# Side-chain changes in a minibinder against a fungal START domain-containing protein

The starting design was a helical minibinder of 93 residues, modelled with its first and third helices lying against a START domain-containing protein from Agaricomycetes. All structures and binding changes described here were computed, not measured.

Target sequence: MASEEEVNLVAAHAPHEKAIEAFNHVLHTIKHDLIKTRHDWDKHDPRTFLRVKDLSDAQLTHFSVENDLIEIRTGAVSYGTIILGKIRIPAVNDAEGQGFVHVRIHDPPNRGEEDVTFHSLHIAEAGLDADGHPHIWKAIQRADDPLAFFNI

Starting binder sequence: GEKERRLRRLEDGRDFARFLLEELARLRERHRGDPEFERLYNEAMALFREYVEAVREFARIRDLEEARRRFREIERTLQRLFDVIYRVFKLID

On binder helix 1, R6 formed a salt bridge with target D115, and R9 hydrogen-bonded to the backbone of target H25 and V116. Binder F16 lay against target K31, H32 and I35, and binder F19 against I35 and D57. On helix 3, binder L78 and F82 met target H28, Y86 engaged target T61 and H62, and F89 rested on target A58. Binder F71 and K90 touched target D115 and H62, respectively.

## 1. Q79L + F89I

With Q79L + F89I, the binder's predicted hold on the target loosened greatly. Binder Q79 had only grazed target H28, while F89 had covered target A58. The variant could not be placed reliably, and neither mutation could be blamed alone. The starting design was kept.

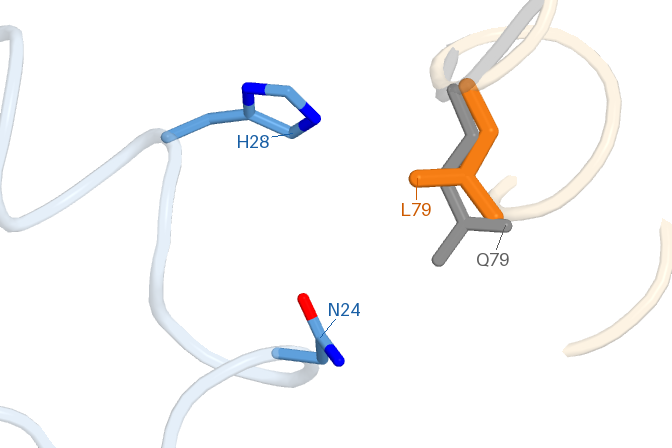
Q79L laid onto the earlier pose, with the old side chain gray, the new one orange and target N24 and H28 blue. Only one of the repeated predictions is pictured each time, with dashes for its possible hydrogen bonds; only those that persist from model to model count as bonds in the text.

## 2. D15E

Following D15E, the modelled complex showed essentially unchanged binding. Glutamate kept the charge and, like aspartate, merely brushed target H32. Binder Y86 gained a hydrogen bond to the backbone of target T61, but the mutation was not carried forward.

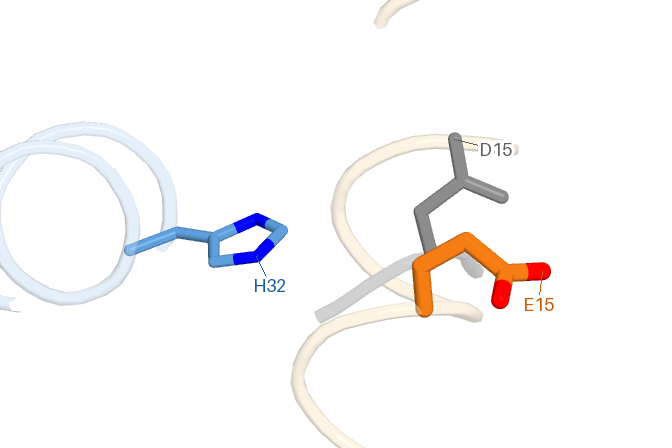
D15E beside target H32.

## 3. D93L

The predicted outcome of D93L for engagement of the target was a loss. Binder D93, at the chain's end, had made only glancing contact with target Q59, which does little to explain why the leucine variant lacked a dependable pose. It was dropped.

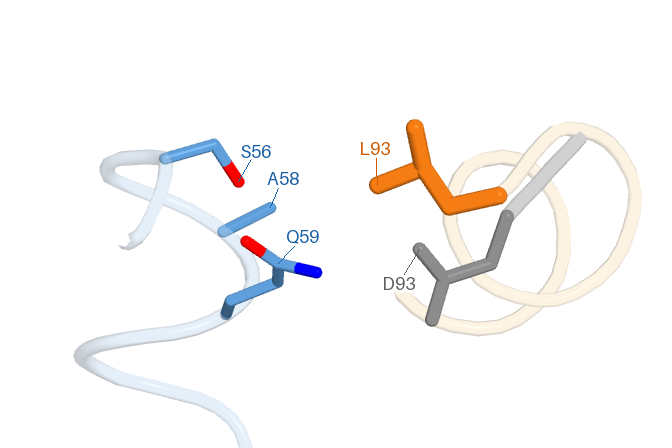
D93L laid onto the earlier pose, near target S56, A58 and Q59.

## 4. E23K

In silico, the E23K variant's affinity declined sharply relative to the best design so far, still the starting one. Binder E23 had no lasting target contact, yet reversing its charge left the binder's placement uncertain. The contacts did not explain this.

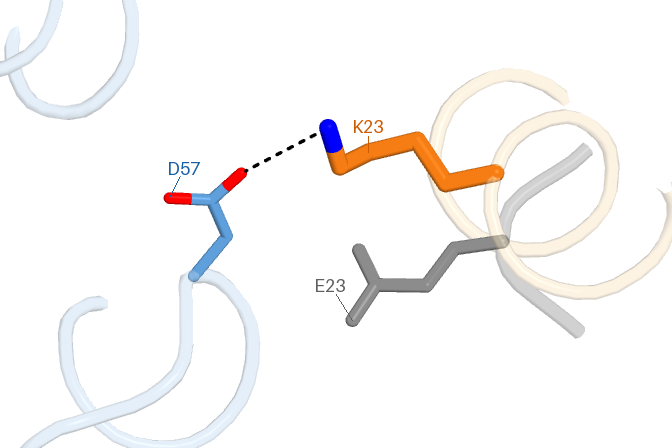
E23K with target D57.

## 5. R9P + F16Y

With R9P + F16Y, the computed hold on the target became much looser, and no clear pose emerged. Proline cannot make the hydrogen bonds that binder R9 had made to target H25 and V116, and it tends to break helices. Tyrosine added a hydroxyl to the ring facing target K31, H32 and I35. Either could have hurt, and both were discarded.

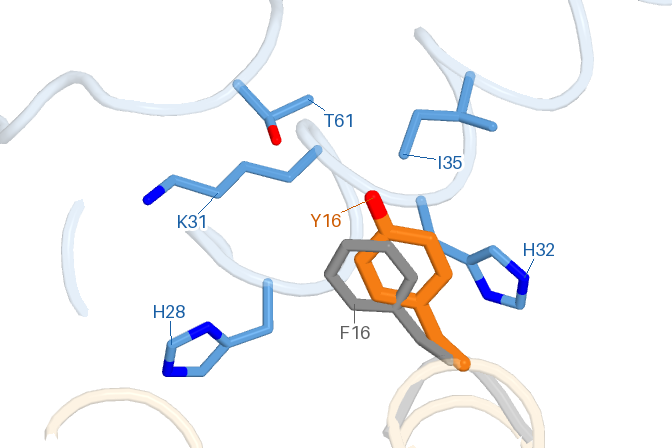
F16Y laid onto the earlier pose, among target H28, K31, H32, I35 and T61.

## 6. F16Y

Following F16Y alone, the complex showed severely impaired predicted binding. Even with binder R9 intact, one added hydroxyl was enough to leave the pose unresolved. The patch around target K31, H32 and I35 probably lacked room or a hydrogen-bond partner for it. The starting design stayed.

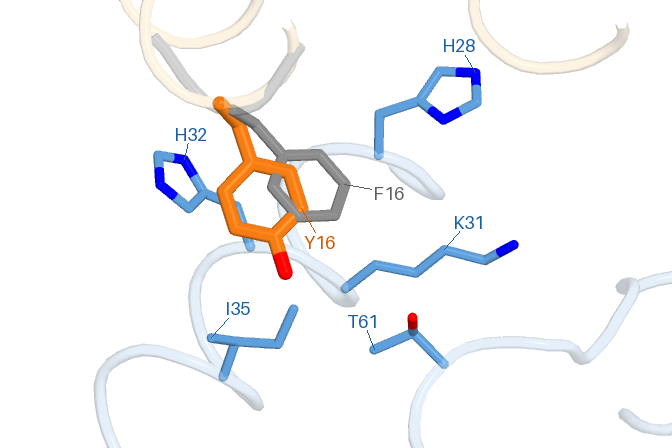
F16Y overlaid on the earlier pose, with target H28, K31, H32, I35 and T61.

## 7. E23S + F89I

The computed outcome of E23S + F89I was a large loss of engagement, and the pair was rejected. Binder E23 had lacked a steady partner, whereas F89 had rested on target A58. As in step 1, which shared F89I, there was no trustworthy pose. This suggested that the ring mattered, although F89I was never tested alone.

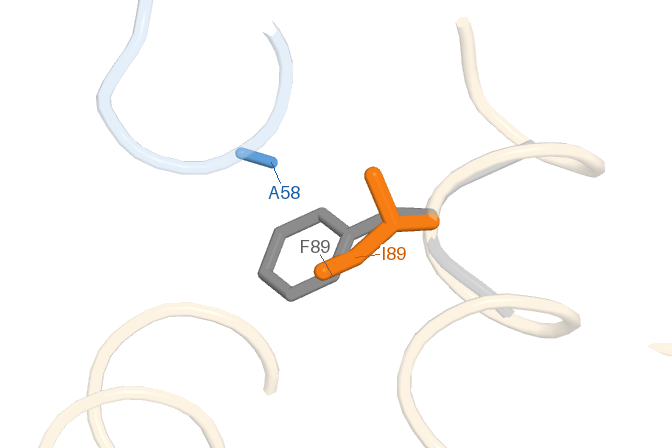
F89I laid onto the earlier pose, beside target A58.

## 8. F82I + D93Q

In silico, the affinity of the F82I + D93Q variant improved greatly over the starting design, making it the best design so far. Binder I82 only skimmed target H28, where phenylalanine had packed, and Q93 gave up the faint contact with target Q59.

The gains lay on helix 1: binder R9 formed a salt bridge with target D115, and binder D12 settled against target T29 with a hydrogen bond. Meanwhile, R9 lost its bond to target V116, and binder F19 and Y86 stopped packing against target D57 and T61, respectively. A smaller residue at 82 may have let the helices seat differently, but this step did not separate the two mutations. Both were carried forward.

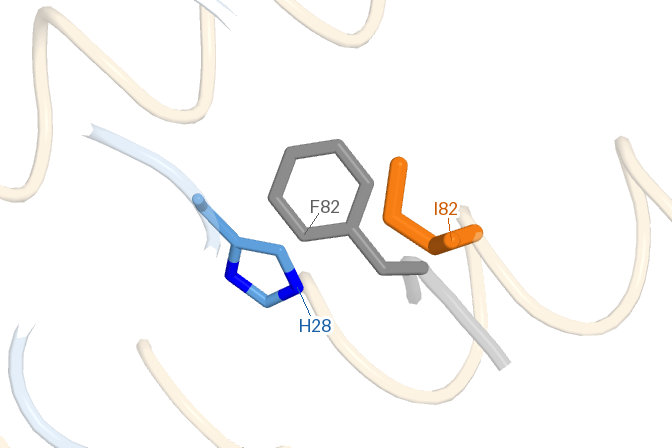
F82I beside target H28.

## 9. R6Q

With R6Q, the modelled hold loosened greatly compared with the step 8 design. Neutral glutamine could not replace the salt bridge to target D115 and found no stable partner. Binder R5 picked up target E113 and E114, but binder E23 lost the hydrogen bonds it had by then formed to target S56 and A58. The charge pair appeared to be an anchor, and R6 was retained.

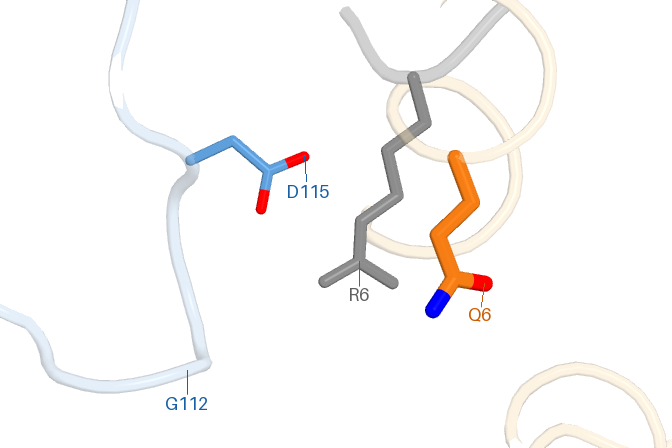
R6Q near target G112 and D115.

## 10. L20M

Following L20M, the complex was predicted to bind far more weakly. Binder L20 had lain against target D57 and A58, while methionine kept only A58. Further away, binder R6 lost target D115 and binder R9 lost its bond to target H25. Branched leucine may have positioned helix 1 better than flexible methionine, and it was kept.

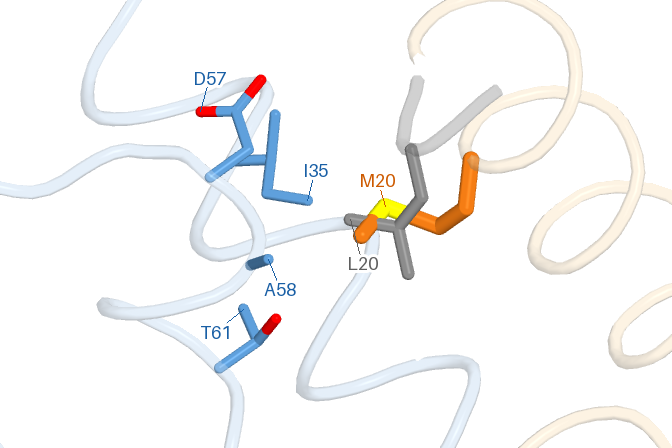
L20M among target I35, D57, A58 and T61.

## 11. R5Y + Y86N

The outcome of R5Y + Y86N for predicted engagement was a heavy loss, with no convincing pose. Binder R5 had been marginal to the interface, but Y86 had packed against target A58 and H62 and hydrogen-bonded to T61. Asparagine was plausibly too short to do the same, though R5Y may have contributed. Neither was kept.

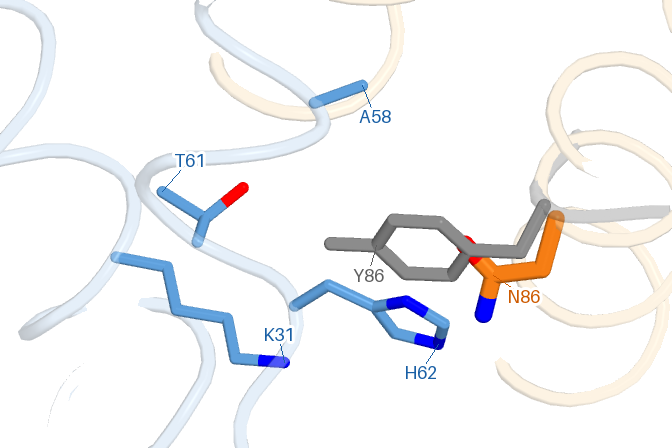
Y86N laid onto the earlier pose, near target K31, A58, T61 and H62.

## 12. G13N + Y86F

The computed affinity of the G13N + Y86F variant fell far below that of the best design so far. The binder shifted: N13 hydrogen-bonded to the backbone of target D57 and A58, whereas G13 had grazed target H28. Binder F86, lacking the tyrosine hydroxyl, left target T61 for H28 and H32. Binder R9 and D12 lost their bonds to target H25 and T29, and the new contacts apparently did not compensate. The pair was dropped.

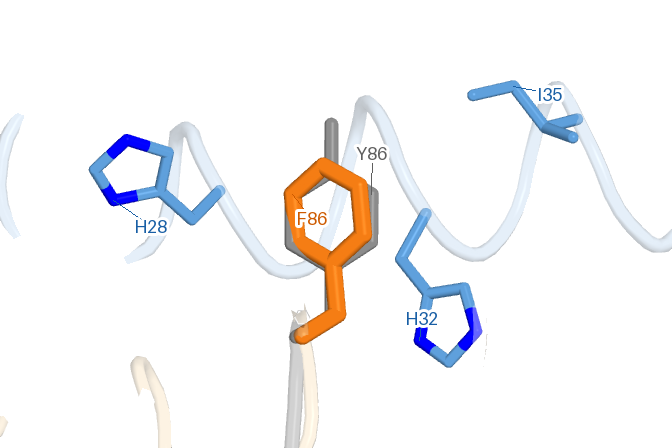
Y86F with the old binder laid onto the new pose, near target H28, H32 and I35.

## 13. F16L

With F16L, the binder's predicted hold tightened. Leucine kept the packing against target H28, K31 and H32 while giving up the ring's contacts with I35 and T61, so no added contact explained the gain. Together with step 6, this suggested that the site suited a compact nonpolar side chain. F16L joined F82I + D93Q in the best design so far.

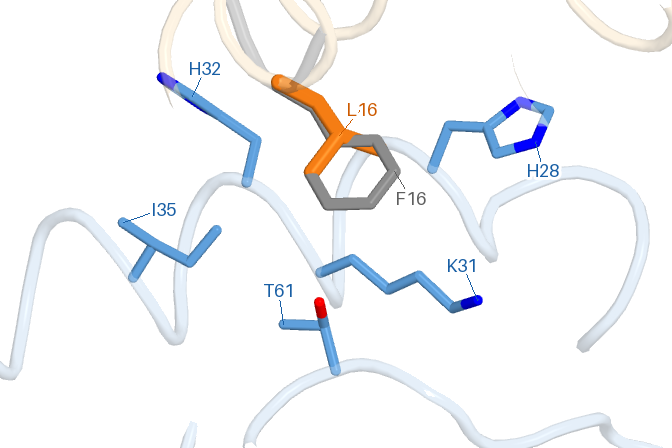
F16L among target H28, K31, H32, I35 and T61.

## 14. R6Y + F19Y

Following R6Y + F19Y, modelled binding was badly impaired relative to the step 13 design. Binder Y19 kept target H32 and I35 and added H39, but Y6 lost the salt bridge to target D115. Step 9 made that loss the likelier cause, without clearing F19Y. Both were discarded.

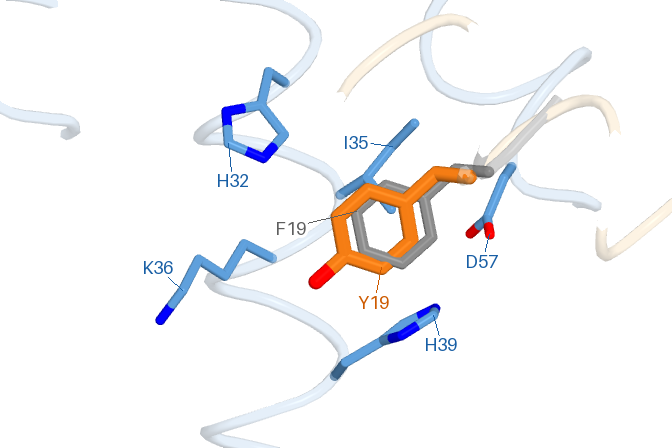
F19Y with target H32, I35, K36, H39 and D57.

## 15. L16S + F19S

The predicted outcome of L16S + F19S was a steep loss of engagement, and no pose could be assigned with confidence. Binder L16 and F19 had together covered target H28, K31, H32 and I35. Two small polar serines presumably stripped away that nonpolar surface, and they were not adopted.

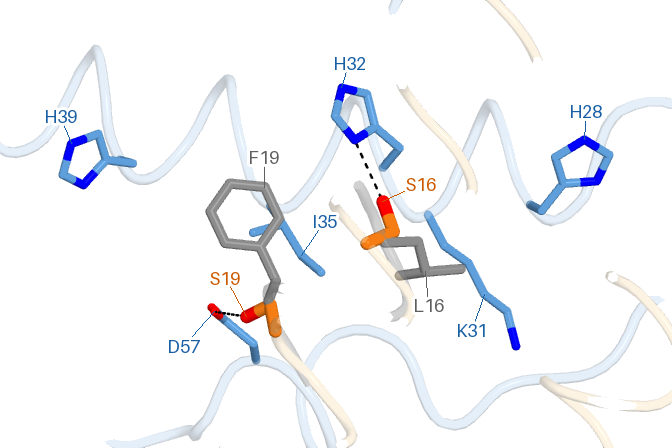
L16S + F19S with target H28, K31, H32, I35, H39 and D57.

## 16. L16F + I82F

In silico, the L16F + I82F variant's affinity declined greatly relative to the best design so far. Both restored rings pressed on target H28, while binder R6, D12 and D15 lost packing against target D115, T29 and H32, respectively. Their bulk may have held helix 1 away. This rejected variant differed from the start only by D93Q, so that mutation alone did not reproduce the accumulated gain.

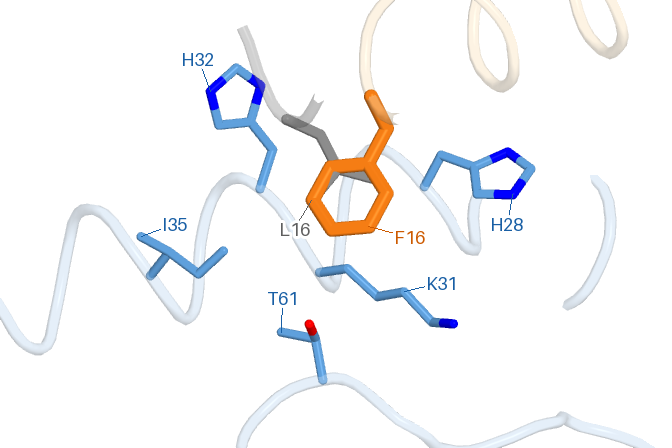
L16F among target H28, K31, H32, I35 and T61.

## 17. D12F + Y86Q

With D12F + Y86Q, the hold on the target was expected to loosen drastically, and the binder had no well-defined placement. Phenylalanine could not reproduce binder D12's hydrogen bond to target T29, and glutamine lacked the ring that Y86 had laid against target A58 and H62. Either loss might have sufficed, and the pair was dropped.

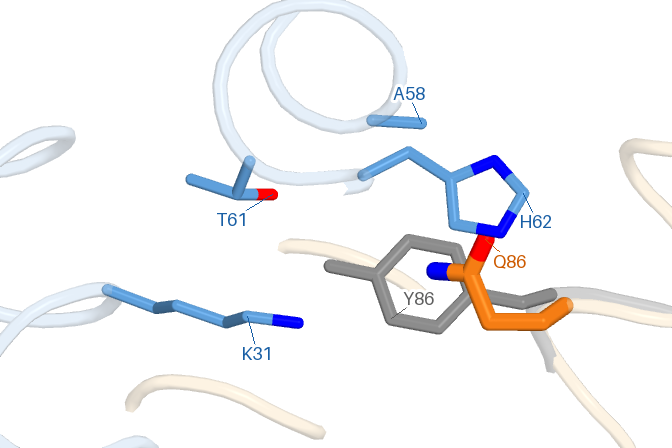
Y86Q laid onto the earlier pose, near target K31, A58, T61 and H62.

## The resulting design and what the target wants

The best design overall came from step 13 and carried F16L + F82I + D93Q. It had a confidently modelled interface and was predicted to bind far better than the start.

Final binder sequence: GEKERRLRRLEDGRDLARFLLEELARLRERHRGDPEFERLYNEAMALFREYVEAVREFARIRDLEEARRRFREIERTLQRLIDVIYRVFKLIQ

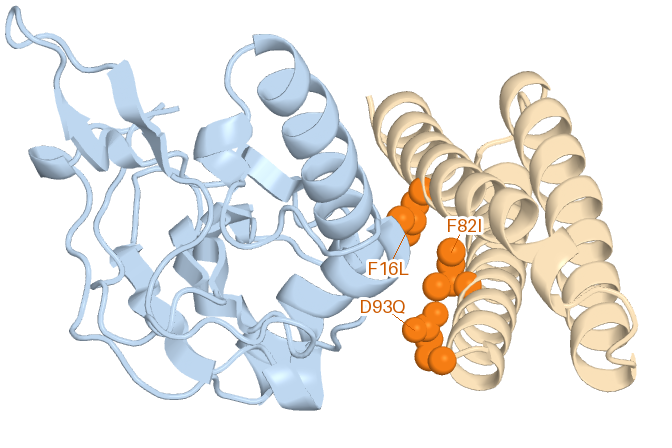
The whole final complex, with the target pale blue, the binder pale orange and side chains that differ from the start as orange spheres.

The predictions favored a binder helix 1 with polar contacts on either side of a nonpolar middle. At one end, arginine at 6 paired with target D115, arginine at 9 bonded to the backbone of target H25, and aspartate at 12 bonded to target T29. At the other, glutamate at 23 bonded to target S56 and the adjacent backbone, despite the like charge of D57. Between them, leucine at 16, phenylalanine at 19 and leucine at 20 covered target H28, K31, H32, I35, D57 and A58.

On helix 3, the favored design placed aliphatic L78 and I82 near target H28, tyrosine at 86 against target T61 and H62, and phenylalanine at 89 on target A58. The evidence for binder positions 9, 12, 19, 82, 86 and 89 came only from paired mutations, and 78 was never varied.

The predictions argued against removing the positive charge at 6, using tyrosine at 16, methionine at 20, lysine at 23 or leucine at 93, and placing rings at both 16 and 82. Both improvements included a smaller nonpolar side chain near target H28, suggesting that fit there mattered more than bulk.